# Designing a minibinder against a PHB depolymerase family esterase

A methionine juts from a helix near the start of the target, a PHB depolymerase family esterase from Sphingomonadaceae. The starting 63-residue minibinder surrounds it with side chains, while the binder's third strand pairs with a target strand nearby.

Target: MLSIREMIATMVSRHAIDPDRVFVTGLSAGGAMASALLATYPDVFAGGAIVAGLPFGAAGTVGQAFERMRGAGHVDAERYAELVRAASDHRGRWPAVSIWHGSAGATVASGNADAILGQWLTLHGAGPEPDRHDVVDGAIHRSWRDGSGRVCVEDYRIAGMGHGTPLATAGSRACGVPTAYMLDVGISSTWHSAARWGLLDTGAATEAGCQPDGTEDVQPRPSPSPSVHAGSGIQDTIEAALRSAGLMR

Starting binder: MIKVDVLKARIPTGKNSGQLFYKLIFEFDGFTIDVYLKSTEISTEESSDDPNKPVKIKEEIKL

Backbone model:
Amino acid sequence: MLSIREMIATMVSRHAIDPDRVFVTGLSAGGAMASALLATYPDVFAGGAIVAGLPFGAAGTVGQAFERMRGAGHVDAERYAELVRAASDHRGRWPAVSIWHGSAGATVASGNADAILGQWLTLHGAGPEPDRHDVVDGAIHRSWRDGSGRVCVEDYRIAGMGHGTPLATAGSRACGVPTAYMLDVGISSTWHSAARWGLLDTGAATEAGCQPDGTEDVQPRPSPSPSVHAGSGIQDTIEAALRSAGLMR
Amino acid sequence: MIKVDVLKARIPTGKNSGQLFYKLIFEFDGFTIDVYLKSTEISTEESSDDPNKPVKIKEEIKL
Repeated sequence: MLSIREMIATMVSRHAIDPDRVFVTGLSAGGAMASALLATYPDVFAGGAIVAGLPFGAAGTVGQAFERMRGAGHVDAERYAELVRAASDHRGRWPAVSIWHGSAGATVASGNADAILGQWLTLHGAGPEPDRHDVVDGAIHRSWRDGSGRVCVEDYRIAGMGHGTPLATAGSRACGVPTAYMLDVGISSTWHSAARWGLLDTGAATEAGCQPDGTEDVQPRPSPSPSVHAGSGIQDTIEAALRSAGLMR
Repeated sequence: MIKVDVLKARIPTGKNSGQLFYKLIFEFDGFTIDVYLKSTEISTEESSDDPNKPVKIKEEIKL
């Protein structure tokens, strides 16, 4: 994680980056890593989108990660918030966090989205009731605002979606090409995240989240296997995420 | 080893017209992380022939 911070600092120094406009996102193991980055470097990131991820500090071993993925063994929201406060000496404004989760995903149980939500609501000092509760492109959306009026926490819950990144292939908010882990469900997390972060204007959708050809801007597929619990590939991916986040010895 | 790609785009219209943003794609073993960075710089040159297709650039990032 230190190398990521250093690479961002290099970009900030070279390209007139607004230091209040740096954001992170990831899916599954990448979502758990996004959680860790937001918790550990709240002075670097203004916000992030955690897609089908885990709360920060949920696991320090592969075995614990599998337990948390099943929705078991979570601590309460105040303990999770305490883990974030212990991860740095940060005293300023916390990052704004967007949470994305499908209700049919078996690989990472939806209780993980609840745990992430509780972790960040507690950090922001937000109450349990959202300021807004509506339907956005078919997803159940909730948002909470801080005292400045900024949306500090929000979540999107997509009924019937399996494990993956939500996208839309049609309409004015279309973004992305369907793959095994890029799921066409009528709402794009990439589009909505970019809009939240002020990276869009009318018709200025980021191509980095949308594939013109599907090759240059497509990440290697997120490594989590949705249906395999003890496969060596999944175990290696979880171990890599824990080591990269500094959570595993 | 972390593999990093850098992409650049320009906002073509609206209040932020001409401002740049960057996307860093960090490839780990088995997963990725995307980082978005918004610049306050307004491009005085065309950074892309198509504003909806960000251009991959060569950027050496020293650790």

All structures and outcomes here are model predictions, and experiments might show otherwise. Mutations are always in the binder, and each design is compared with the template, the best design so far.

## The binder's strands

Q: What does F26->V/F28->Y/L37->Y do to the starting design?

A: It is predicted to bind far worse. Binder V26 loses target I4, Y28 loses target M33 and S244, and the pose shifts. Y37 still meets target I17 and V22. Poorer hydrophobic packing is a plausible cause, but no mutation can be singled out.

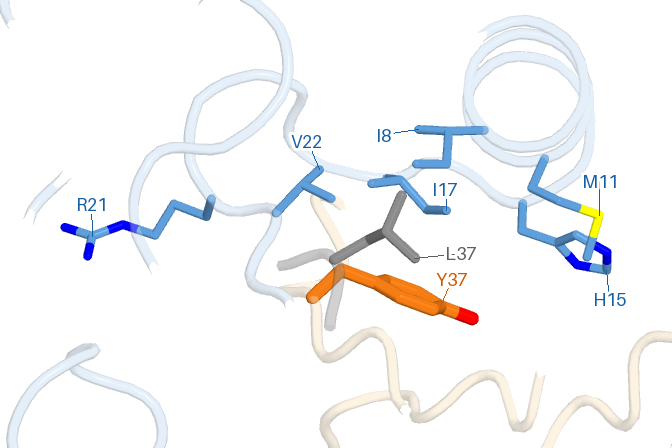
L37->Y near target I17 and V22, with the old side chain gray, the new one orange and target residues blue. Each close-up shows one of several predicted models, with close polar atoms joined by dashes; some don't hold up in repeat predictions, and the text doesn't count them.

Q: How does F26->P/Y36->F/S39->Y fare?

A: Predicted binding is much weaker, and the binder shifts. P26 and F36 keep their partners, although proline lacks the backbone NH that strands use for pairing. Y39 replaces a hydrogen bond to the backbone of target A16 with packing on H15, A16 and I17. Either the proline or that exchange could be costly.

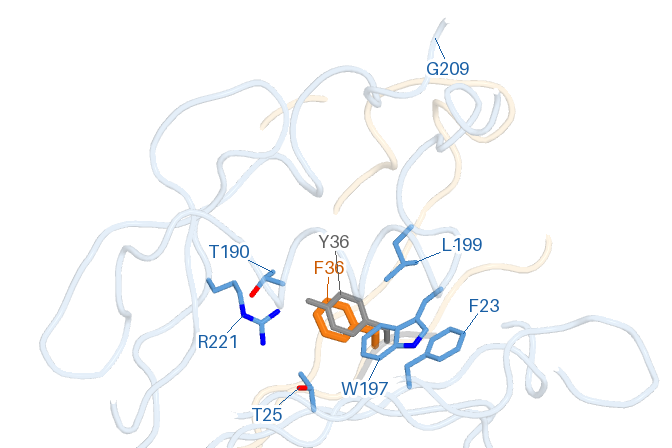
Y36->F beside target F23, W197 and L199.

Q: What happens with D34->N?

A: The mutation is predicted to be neutral. Both residues hydrogen-bond to target T25 backbone to backbone, which probably makes the side-chain charge unimportant.

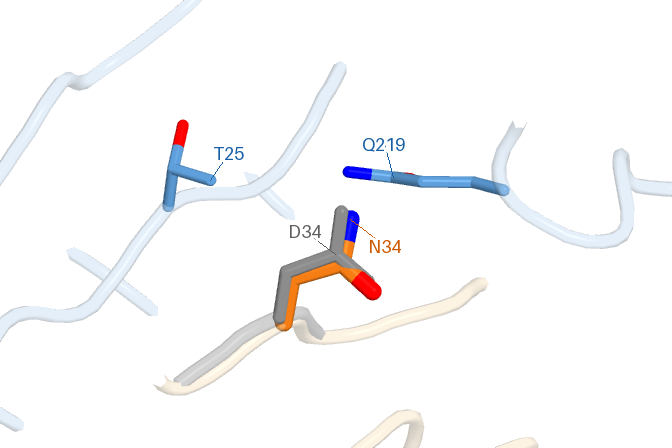
D34->N beside target T25 and Q219.

Q: What is the effect of F26->Y?

A: Predicted binding is about the same. The pose shifts, but the ring still rests on target I4 and M7, so this nonpolar patch seems to tolerate an added hydroxyl.

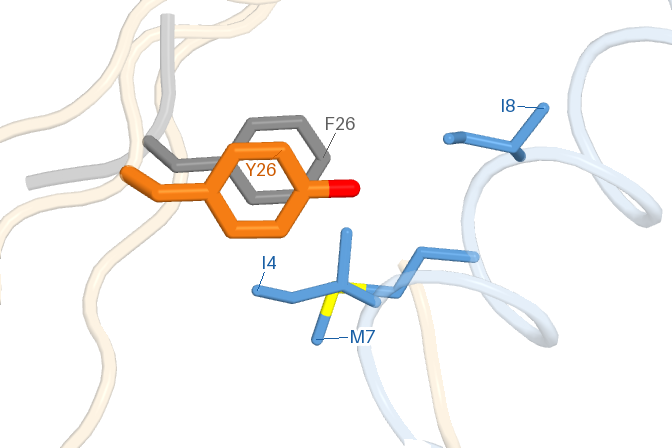
F26->Y beside target I4, M7 and I8.

Q: How does L7->T compare with the template?

A: It is predicted to be neutral. Neither side chain at this first-strand position makes steady contact with the target.

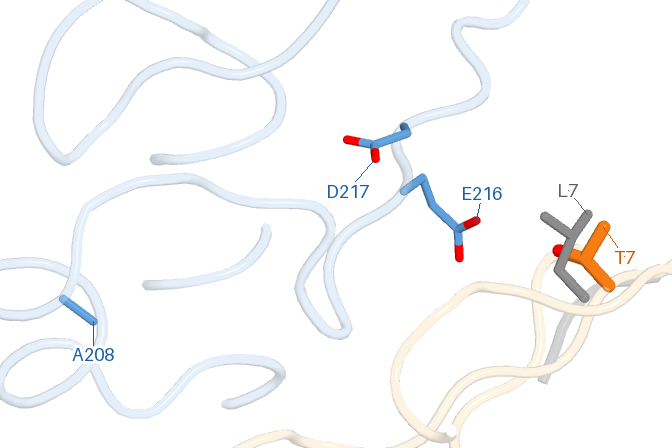
L7->T with target A208, E216 and D217.

## The strand pairing and neighbouring loops

Q: What follows from K15->R/D34->E/K38->Y?

A: The design is predicted to bind about equally well. Binder R15 only grazes target D201, and E34 keeps the backbone bond to T25. Y38, like the lysine, bonds to the backbone of target D18 and R21 and lies against R21 and L199.

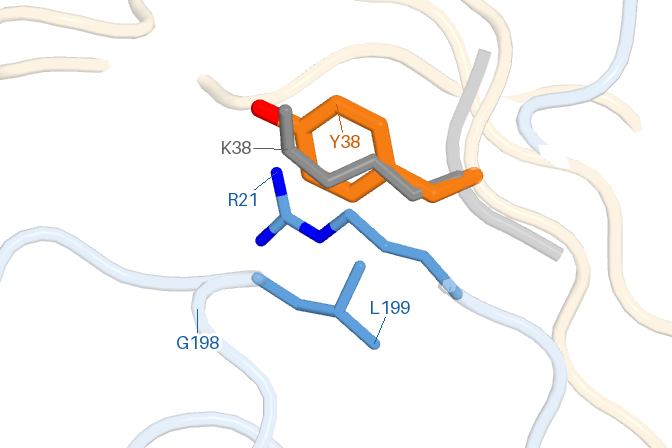
K38->Y beside target R21, G198 and L199.

Q: What does E59->Y do?

A: Its predicted effect is neutral. This loop position gives up a salt bridge with target R14, but the ring packs on M7, M11 and R14 and still hydrogen-bonds to H15. New packing may offset the lost charge pair.

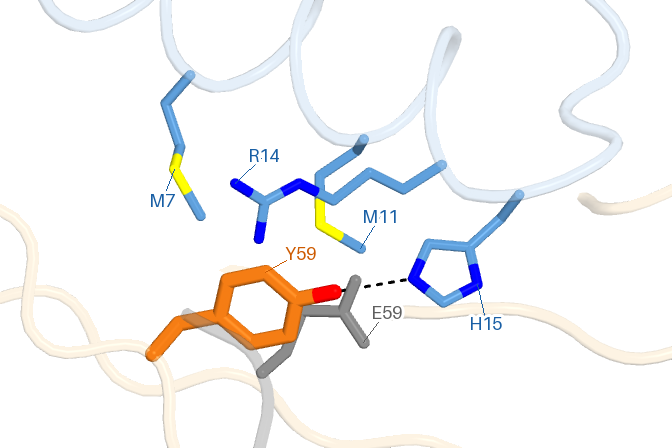
E59->Y beside target M7, M11, R14 and H15.

Q: How does T13->S/K38->I/I61->L turn out?

A: It is predicted to bind more tightly and becomes the template. Binder I38 keeps the backbone bonds and adds packing on target F23. A branched hydrophobe may suit F23 and L199, and it removes a positive charge beside target R21, although Y38 did that too without a gain. S13 and L61 keep their predecessors' contacts, while binder N16 and Q19 gain hydrogen bonds to target G198 and R21, respectively. The credit belongs to the set.

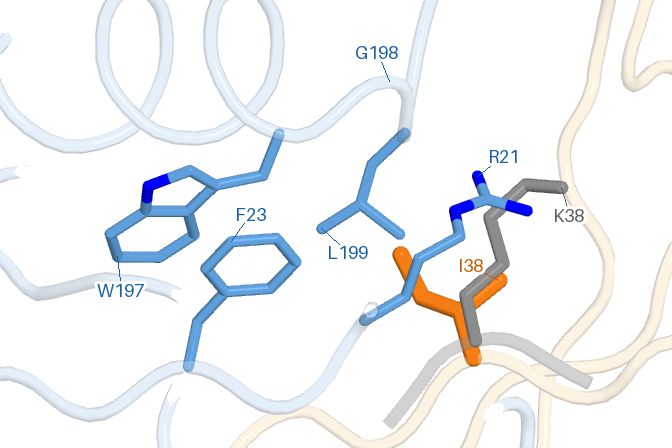
K38->I beside target R21, F23 and L199.

## The rim and the helix faces

Q: What happens when the template receives E27->Y?

A: Predicted binding holds steady. A salt bridge with target R221 disappears and the tyrosine finds no lasting partner, suggesting that this charge pair adds little.

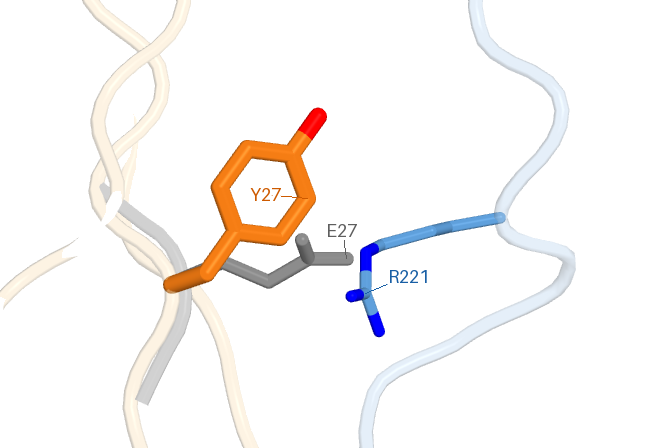
E27->Y near target R221.

Q: How does K23->H/G30->F/N52->K fare?

A: The combination is predicted to be neutral. Binder F30 now packs on target T237 and A240, H23 brushes target R221, and K52 has no steady partner. The extra packing brings no evident benefit in this combination.

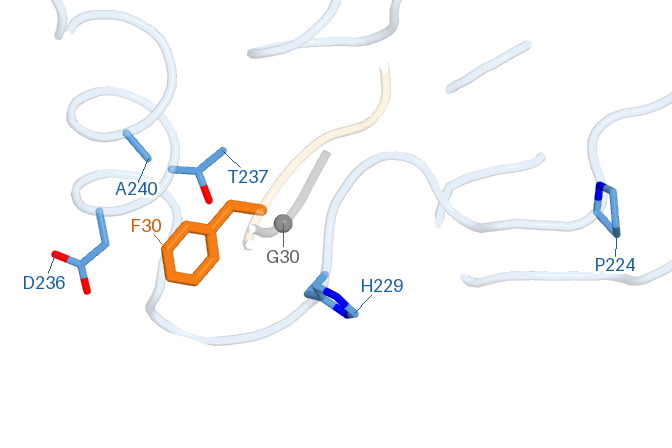
G30->F beside target T237 and A240.

Q: What does Q19->F/L24->R/L61->K do?

A: It is predicted to be strongly deleterious, and no binding arrangement can be modelled reliably. In the template, binder L24 covers target M11, L61 covers M7, T10 and M11, and Q19 hydrogen-bonds to R21. Placing positive charges on that largely nonpolar helix face, near target R14, is a likely cause, though the lost hydrogen bond may contribute.

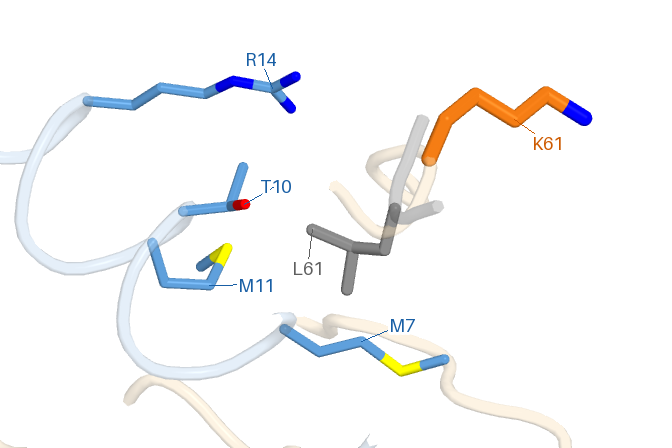
L61->K, laid onto the template's pose, beside target M7, T10, M11 and R14.

Q: What is the result of F31->Q/Y36->S/E60->R?

A: The design is predicted to bind worse, and its pose shifts. Binder Q31 keeps target A29 but loses G30, M33, A240 and A241. S36 stays paired with the backbone of target F23 but no longer covers W197 and L199, and R60 loses the backbone bond to target R14. Lost aromatic packing may be responsible, though this design cannot show at which position.

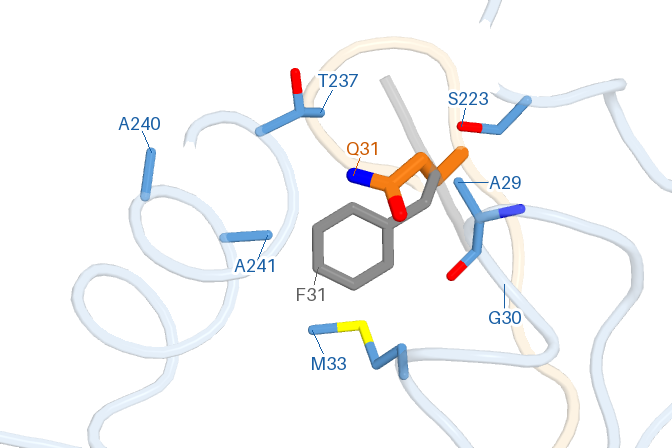
F31->Q near target A29, G30, M33, A240 and A241.

Q: How does T32->N compare?

A: It is predicted to be neutral. Light touches on target G26, G30 and S223 give way to packing on R221, apparently an even trade.

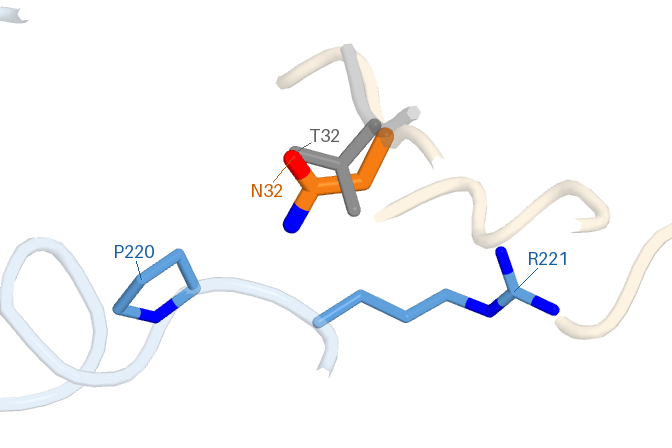
T32->N beside target P220 and R221.

Q: What does S39->W do?

A: The binder is predicted to bind more weakly. Serine hydrogen-bonds to the backbone of target H15 and A16, whereas tryptophan only packs against H15, A16 and I17. This target loop seems to prefer a small polar partner, which also fits the earlier design containing Y39.

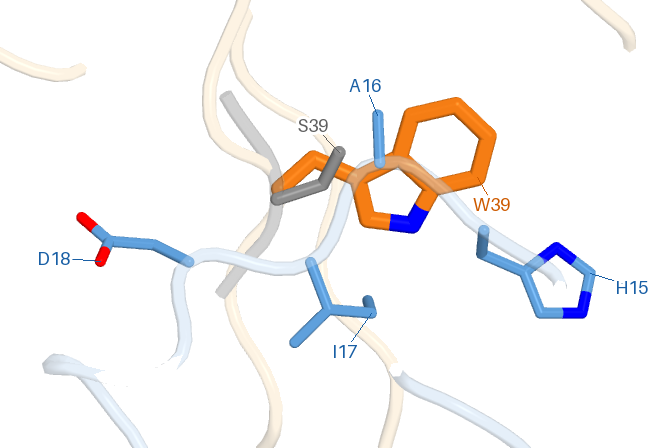
S39->W beside target H15, A16, I17 and D18.

Q: How does F31->S/K56->R/E60->L fare?

A: Predicted binding is about unchanged, despite a shifted pose. Binder S31 only skims target A29 and G30, L60 loses the bond to target R14, and R56 has no steady partner. The contacts do not explain this tolerance. It does suggest that Y36->S was the costly mutation in F31->Q/Y36->S/E60->R, although the replacements at 31 and 60 differ.

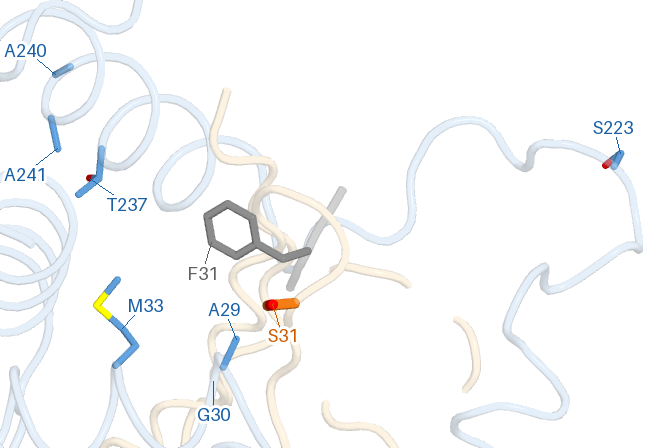
F31->S near target A29, G30, M33, A240 and A241.

## The binder's long loop and third strand

Q: What is the effect of N52->F?

A: It is predicted to be beneficial, and this design becomes the template. The asparagine had no steady contact, but phenylalanine packs on target C175, T190, W191, A194 and L200. Burying a ring in this mostly nonpolar patch probably adds an anchor, something lysine did not do here.

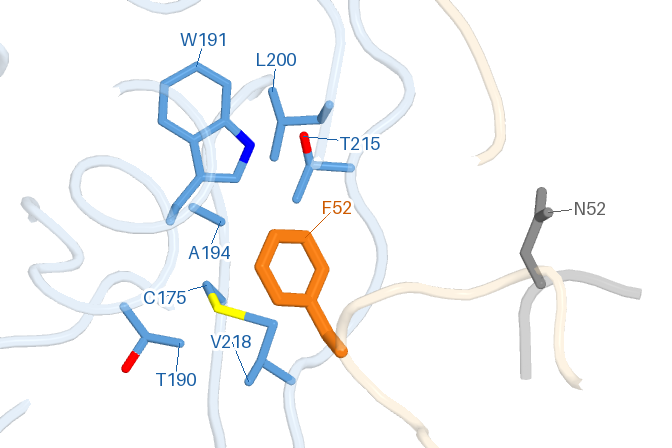
N52->F, with the old binder laid onto the new pose, beside target C175, T190, W191, A194 and L200.

Q: What follows from I2->K/T32->S/D50->N?

A: The design is predicted to bind better and is carried forward as the template. Binder K2 and N50 make no steady contact, and S32 only brushes target G26 and G30. Elsewhere, binder M1 gains packing on target M7 and S13 bonds to the backbone of D201, while binder V6 loses M11. The mutated residues' own contacts leave the gain unexplained.

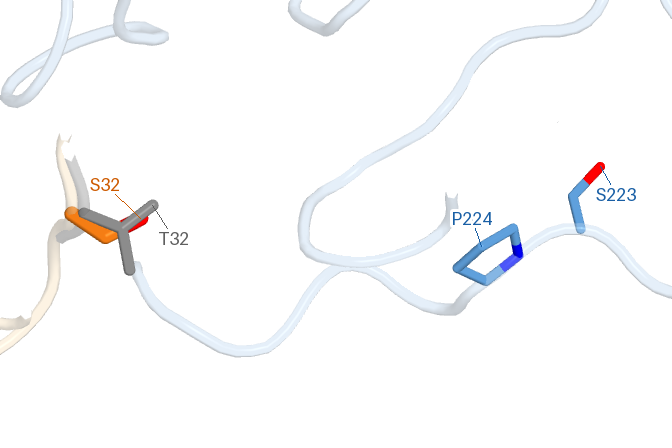
T32->S near target S223 and P224.

Q: What does L37->V do?

A: The mutation is predicted to be neutral, so the template stays. Valine reaches target I17 and V22 just as leucine does, and either aliphatic side chain appears sufficient.

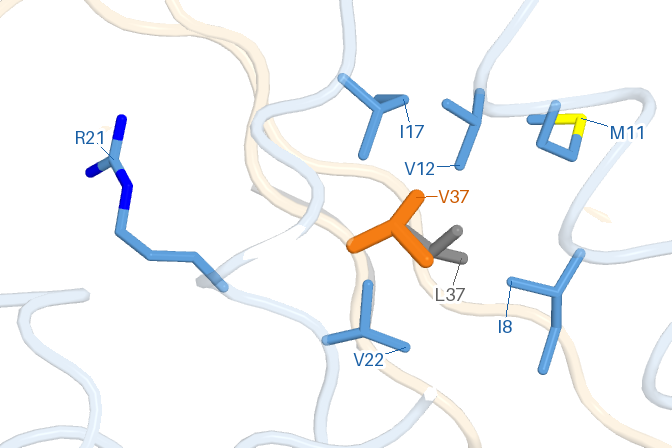
L37->V beside target I17 and V22.

## What the target wants from a binder

The best design combines T13->S/K38->I/I61->L, N52->F and I2->K/T32->S/D50->N. It is predicted to bind far better than the starting binder, with a confidently modelled interface.

Final binder: MKKVDVLKARIPSGKNSGQLFYKLIFEFDGFSIDVYLISTEISTEESSDNPFKPVKIKEELKL

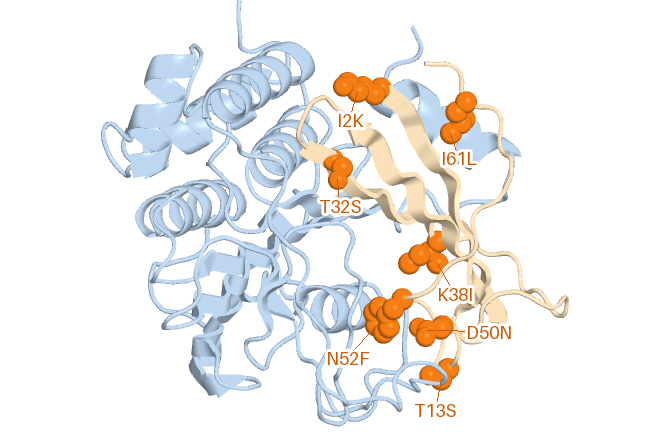
The final complex, with the target pale blue, the binder pale orange and side chains that differ from the start as orange spheres.

The predictions favor a binder strand whose positions 34, 36 and 38 pair with the backbone of target T25, F23, R21 and D18. Position 34 accepts several polar side chains. An aromatic at 36 appears useful against target W197 and L199, leucine or valine suits 37, and isoleucine at 38 belongs to a favorable set.

Around the pairing, they favor hydrophobic cover for target I4, M7 and M11, supplied by a ring at binder 26 and leucines at 24 and 61. The clearest support from single mutations is for phenylalanine at 52, against target W191 and its neighbours, and serine at 39, bonded to the target's backbone. The salt bridges from binder 27 and 59 seem replaceable, as does the ring at 31.

The predictions argue against a bulky aromatic at 39. With less certainty, because these mutations came in groups, they also disfavor positive charges at 24 and 61, valine or proline at 26, and serine at 36.